Target, an ArnR1-like winged helix-turn-helix domain-containing protein from Sulfodiicoccus acidiphilus: MALMKYRRRTRLEIVKAILSTCKEGKSKTRIMRETNLNFRLTRRWVRRLVELKALNEFQGKYYTTDIGLEMLNKINEYELVRKAYRQIEMEIYDEIGSSKKVKRKLQQKN

Starting design, a 69-residue minibinder: HLSATNKFVLQVIERLKKRMKRNKKASPAQRAQFDEVRKKIQAAAQNPDSDPEELLELFDELVAIFNAN

The site was helical, running mainly from target N73 to D94, with K16 and K23 alongside. Target L80, V81, A84, Y85 and I88 formed a nonpolar strip bordered by polar and charged residues, and the binder lay against it with its first and third helices. All structures and binding outcomes here were computed rather than measured. Each mutant was compared with the parent sequence, meaning the best design up to that point.

## Mutant 1: V12H

Binder V12, in helix 1, packed against target A84, Q87 and I88. With V12H installed, the binder was predicted to be far inferior. No reliable complex emerged, so new contacts could not be read. A larger, polar imidazole probably fitted poorly where valine had met a mostly nonpolar surface.

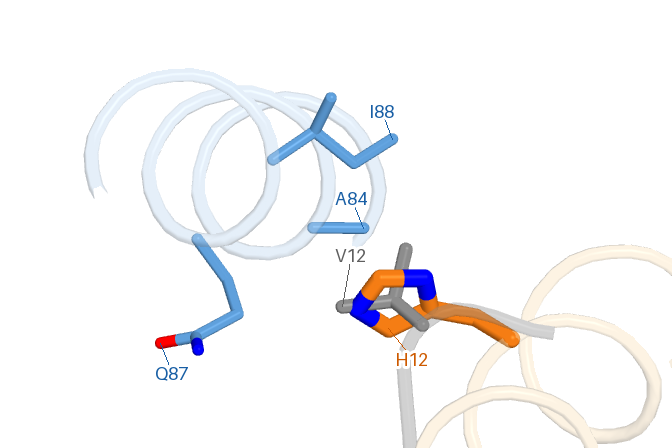
V12H near target A84, Q87 and I88, with the old side chain gray, the new one orange and target residues blue. Dashes in these pictures mark polar contacts in a single prediction; only those that persist from model to model count as bonds in the text.

## Mutant 2: T5N

Binder T5, in helix 1, hydrogen-bonded to target E77 and packed against E77 and V81. Benchmarked against the parent sequence, T5N ranked far lower for predicted binding. Its placement on the target was uncertain. Asparagine can also donate hydrogen bonds, but it has a different reach and lacks threonine's methyl group, which may have mattered beside V81.

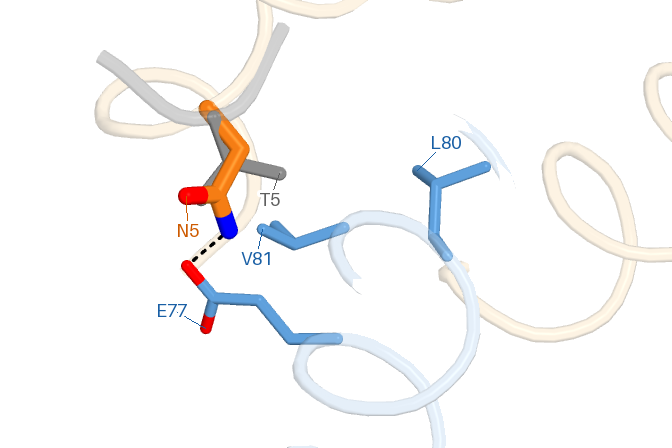
T5N with target E77, L80 and V81.

## Mutant 3: V12T

This mutation put a hydroxyl in place of a methyl on binder V12, the residue facing target A84, Q87 and I88. In a word, the prediction for V12T was worse, and greatly so. The model found no convincing binding mode. Since threonine is nearly valine's shape, polarity was the likelier problem, as it may also have been for histidine.

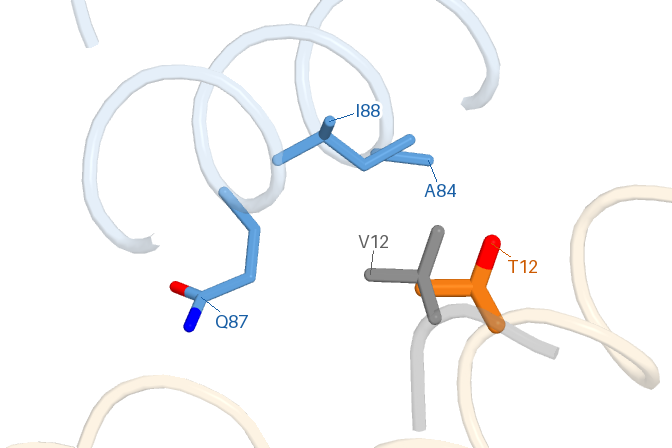
V12T with target A84, Q87 and I88.

## Mutant 4: L56F

Binder L56, in helix 3, rested on target N76, E79 and L80. Carrying L56F, the design was expected to be a much poorer binder. It could not be placed with confidence. Phenylalanine preserved the nonpolar character, so its broad, rigid ring may simply have been the wrong shape for the space.

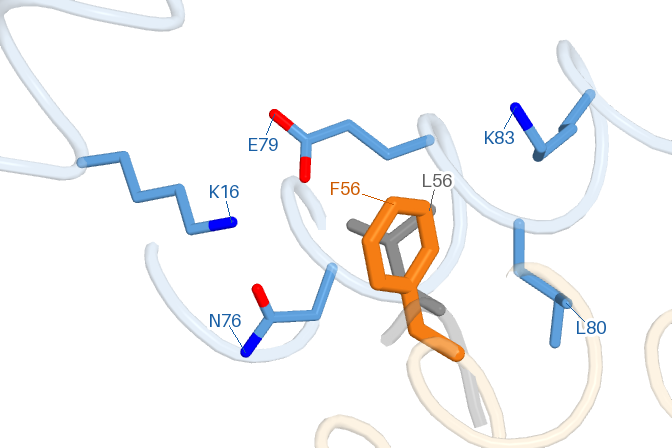
L56F with target K16, N76, E79, L80 and K83.

## Mutant 5: L56V

Here binder L56, packed against target N76, E79 and L80, was shortened to valine. Set against the parent sequence, L56V ranked lower for predicted binding.

Valine kept those partners and added target K83, while binder R19 gained a salt bridge to target E91. However, binder F8, V12 and P52 lost their packing on target Y85, A84 and E77, respectively. The shorter, beta-branched side chain may have shifted how the whole binder sat.

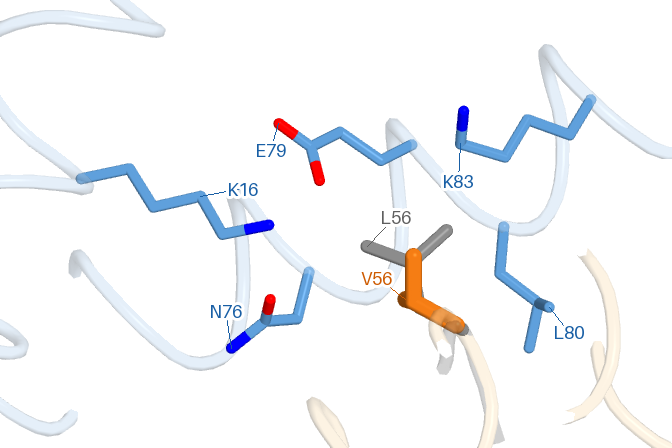
L56V with target K16, N76, E79, L80 and K83.

## Mutant 6: F8L and L56E

Binder F8, in helix 1, covered target A84, Y85 and I88, while binder L56 met target N76, E79 and L80. The computed verdict on F8L with L56E was much worse. No dependable pose was obtained. Leucine offered less surface than the ring, and glutamate would have brought negative charge near target E79 and L80, but the two effects could not be separated.

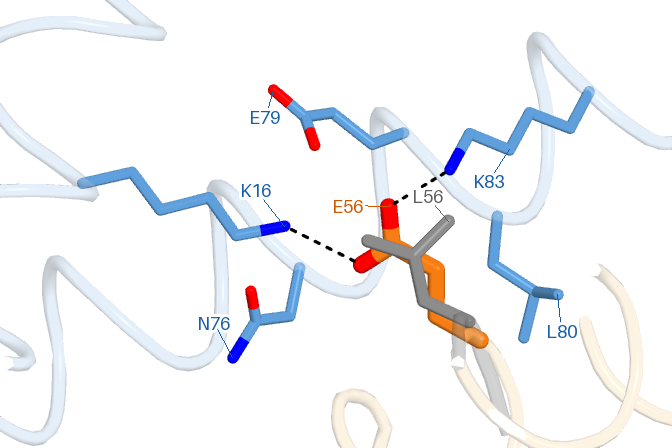
L56E with target K16, N76, E79, L80 and K83.

## Mutant 7: V63T

Binder V63, in helix 3, packed against target Q87. With V63T in place, the design was predicted to be a superior binder, and it became the parent sequence. Threonine touched the same residue, so the contacts did not explain the gain. A hydroxyl may have been more comfortable beside a polar glutamine at the interface edge.

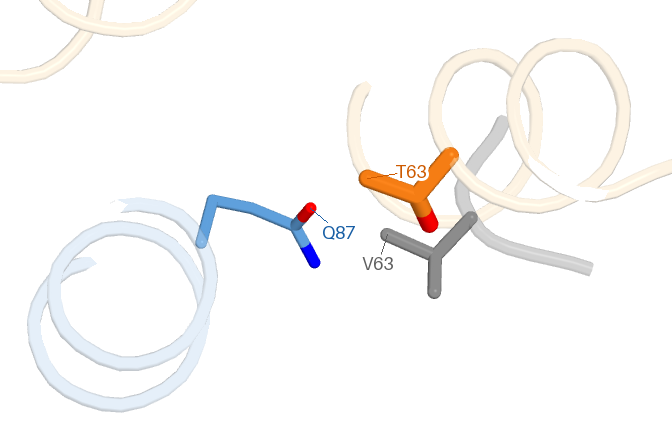
V63T with target Q87.

## Mutant 8: P52F

In the current parent sequence, binder P52 in helix 3 lay against target N76 and E77. Measured only by prediction against that parent, P52F ranked higher for binding and was carried forward with V63T.

Phenylalanine retained both partners, reached target L80 and made a backbone hydrogen bond to target N73. The ring probably helped by extending nonpolar coverage at this end of the strip, and removing proline may also have let the backbone adjust.

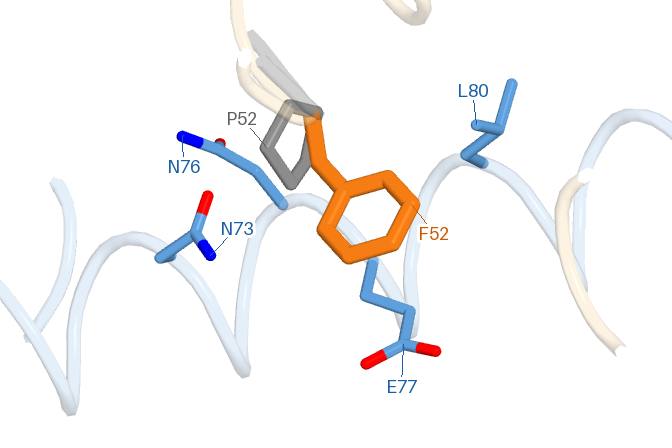
P52F with target N73, N76, E77 and L80.

## Mutant 9: N6H and L16M

Both positions lay in helix 1. Binder N6 had no lasting contact with the target, while binder L16 now packed against target Q87. Summed up in a word, the prediction for N6H with L16M was better, and both joined the parent sequence.

H6 likewise made no consistent contact, and M16 still met target Q87. Flexible methionine might have settled more easily there, but the contacts gave no explanation, and neither mutation could be credited alone.

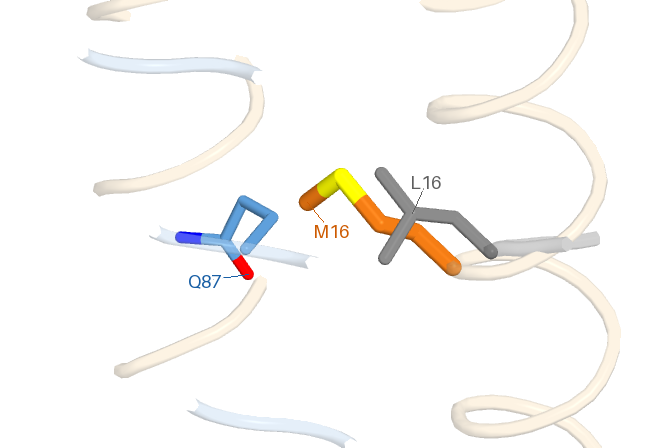
L16M with target Q87.

## Mutant 10: V12P and F59D

Binder V12 touched target A84, Q87 and I88, and binder F59 in helix 3 spanned target L80, K83, A84 and Q87. With V12P and F59D installed, the modelled binder was far inferior and had no trustworthy pose. Proline could have distorted helix 1, while aspartate replaced a central aromatic ring with a small charged group. Either might have been enough.

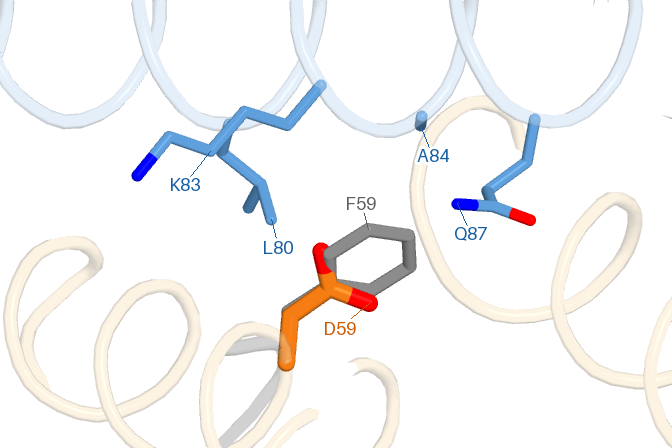
F59D with target L80, K83, A84 and Q87, the mutant laid onto the earlier design's pose.

## Mutant 11: K40Q and F66L

Binder K40, in helix 2, made no steady contact with the target, and binder F66, in helix 3, only grazed target Q87. Compared with the parent sequence, K40Q with F66L ranked about equally for predicted binding, and neither was kept.

Q40 stayed out of contact and L66 still only brushed target Q87. Binder R19 and D60 picked up packing on target M90 and K83, respectively, without evident benefit. Both mutated positions seemed peripheral.

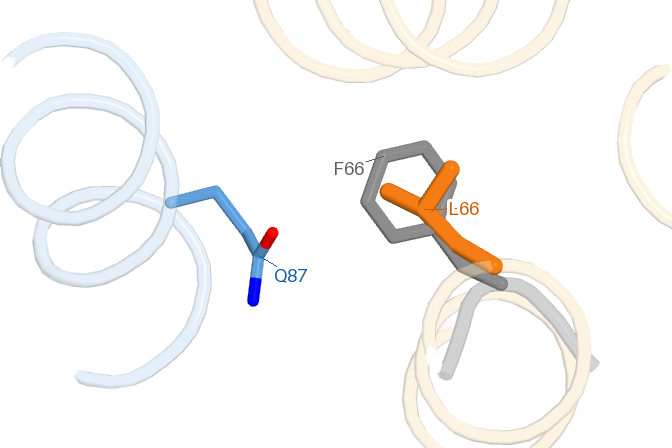
F66L with target Q87, the old binder laid onto the new pose.

## Mutant 12: L56G and N67E

Binder L56 now packed on target N76, E79, L80 and K83, while binder N67, late in helix 3, had no regular partner on the target. The one-word forecast for L56G with N67E was worse.

G56 scarcely reached target L80 and K83, and E67 skimmed target Q87. Binder F52 lost packing on target N73, though binder D60 gained some on target K83. Losing the leucine side chain was a plausible cause, but N67E may have contributed.

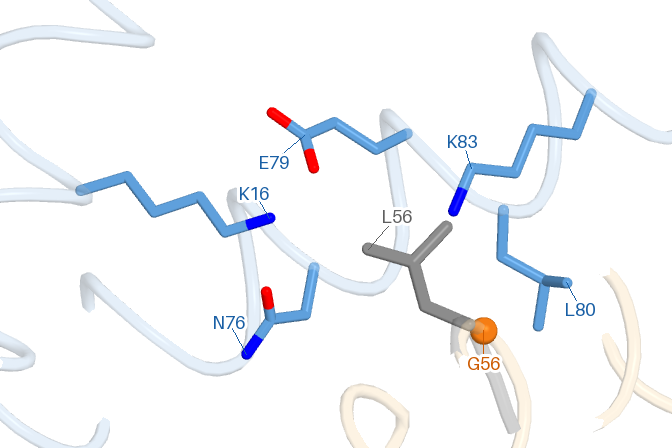
L56G with target K16, N76, E79, L80 and K83.

## Mutant 13: F8L and N67E

Binder F8 lay across target A84, Y85 and I88, and binder N67 stood clear of the target. With F8L and N67E, the design was predicted to be an inferior binder.

L8 packed on target V81, A84 and Y85 but no longer on I88, and E67 found no stable partner. Binder F52 also lost target L80. Reduced coverage of the strip could account for the decline, although neither mutation was tested alone.

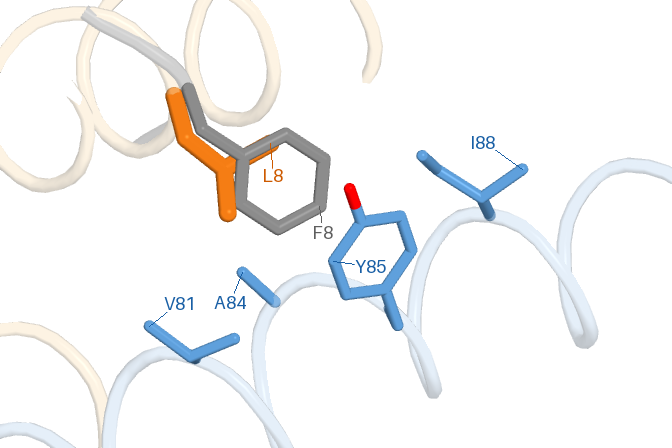
F8L with target V81, A84, Y85 and I88.

## Mutant 14: R19H and E53L

Binder R19, in helix 1, hydrogen-bonded to target Q87, packed on E91 and formed a salt bridge with D94. Binder E53, in helix 3, formed a salt bridge with target K23. Against the parent sequence, R19H with E53L ranked far lower for predicted binding.

H19 kept only the packing on target E91, L53 leaned on target N76, and binder F59 lost target Q87. Shorter, mostly neutral histidine and nonpolar leucine gave up charge pairs at opposite ends of the site. That probably drove the drop, though each mutation's share was unknown.

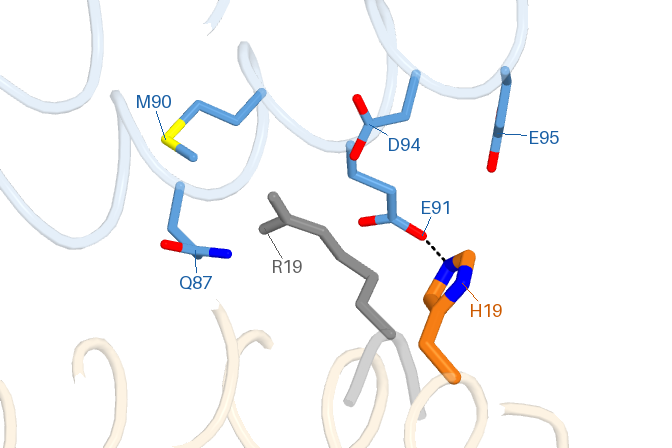
R19H with target Q87, M90, E91, D94 and E95.

## Mutant 15: F52Y and F59Q

Binder F52 packed on target N73, N76, E77 and L80, with a backbone hydrogen bond to N73. Binder F59 covered target L80, K83, A84 and Q87. Put briefly, F52Y with F59Q was computed to be much worse.

Y52 kept its packing but hydrogen-bonded to target E77 instead of N73. Q59 lost target Q87, which gained a hydrogen bond from binder T63, and binder L56 lost target K83. The new hydrogen bonds may not have repaid the cost of a polar amide over L80 and A84, but tyrosine could not be cleared.

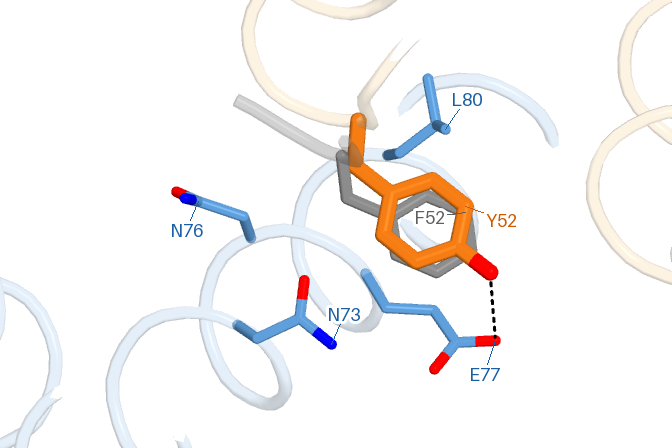
F52Y with target N73, N76, E77 and L80.

## Mutant 16: F8E

This mutation placed an acidic side chain at binder position 8, where the ring had met target A84, Y85 and I88. With F8E installed, the expected result was a weaker binder. Glutamate touched only target Y85. Like leucine, it failed to reach I88, suggesting that the ring's broad nonpolar face was what suited this patch.

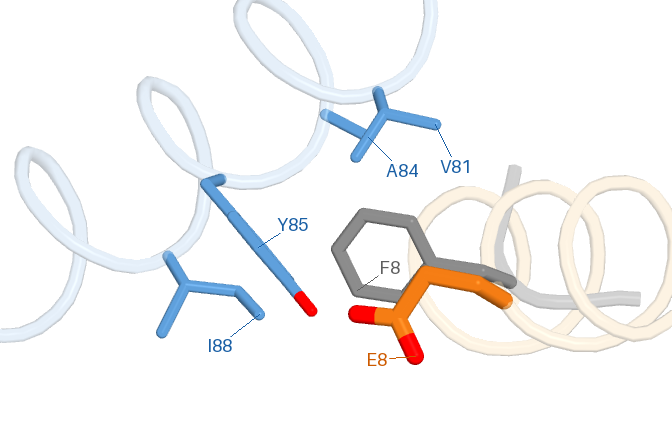
F8E with target V81, A84, Y85 and I88.

## Mutant 17: V12M and L56I

Binder V12 sat against target A84, Q87 and I88, and binder L56 against target N76, E79, L80 and K83. Benchmarked against the parent sequence, V12M with L56I ranked far lower for predicted binding.

M12 lost target Q87 and I56 lost target E79. Binder F8 traded target I88 for V81, F52 lost its backbone hydrogen bond to target N73, and F59 lost target L80, while binder D60 gained packing on target K83. Both replacements were nonpolar, so altered shape probably unsettled the fit, with either or both responsible.

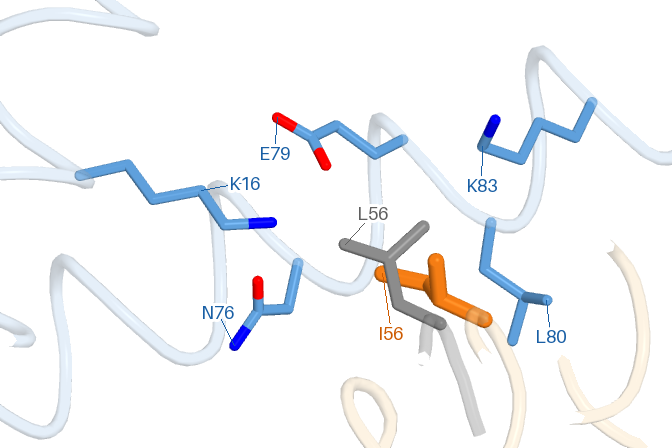
L56I with target K16, N76, E79, L80 and K83.

## What the target wanted

The best design came from mutant 9 and combined V63T, P52F, N6H and L16M. It ranked far above the start for predicted binding, with a confidently modelled interface.

Final sequence: HLSATHKFVLQVIERMKKRMKRNKKASPAQRAQFDEVRKKIQAAAQNPDSDFEELLELFDELTAIFNAN

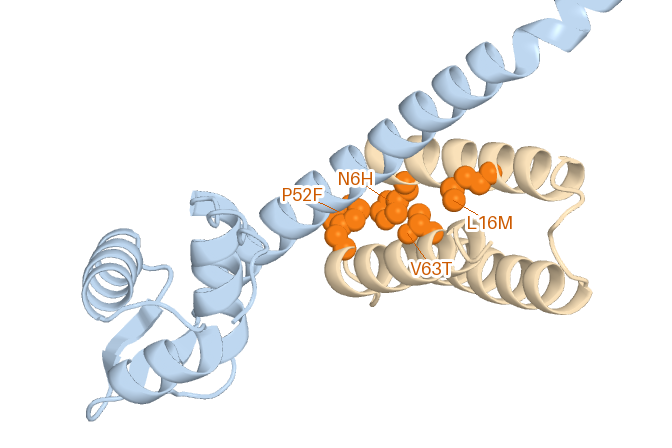
The final complex, with the target pale blue, the binder pale orange and side chains that differ from the start as orange spheres.

The predictions favored a closely fitted nonpolar core over the target's L80 to I88 stretch, carried by binder F8, V12, L56 and F59, with the untested V9 and L55 also resting on target L80. Position 12 favored compact, nonpolar valine, position 56 leucine's particular shape, and position 8 an aromatic ring. The case for the ring at 59 rested on paired mutations.

Around that core, the predictions favored binder T5 against target E77 and V81, F52 reaching target L80, and small, polar T63 beside target Q87. Binder H6 and M16 were supported only together. Complementary charges lined the rim: binder R15 and R19 paired with target E91 and D94, and binder E53 and D60 with target K23 and K83. Of these, only R19 and E53 were probed, and only jointly.

The changes to avoid, by prediction, were polar or charged side chains in the core, proline within helix 1, loss of the rim's charge pairs, and reshaping binder positions 5, 12 or 56, where even conservative replacements fared poorly.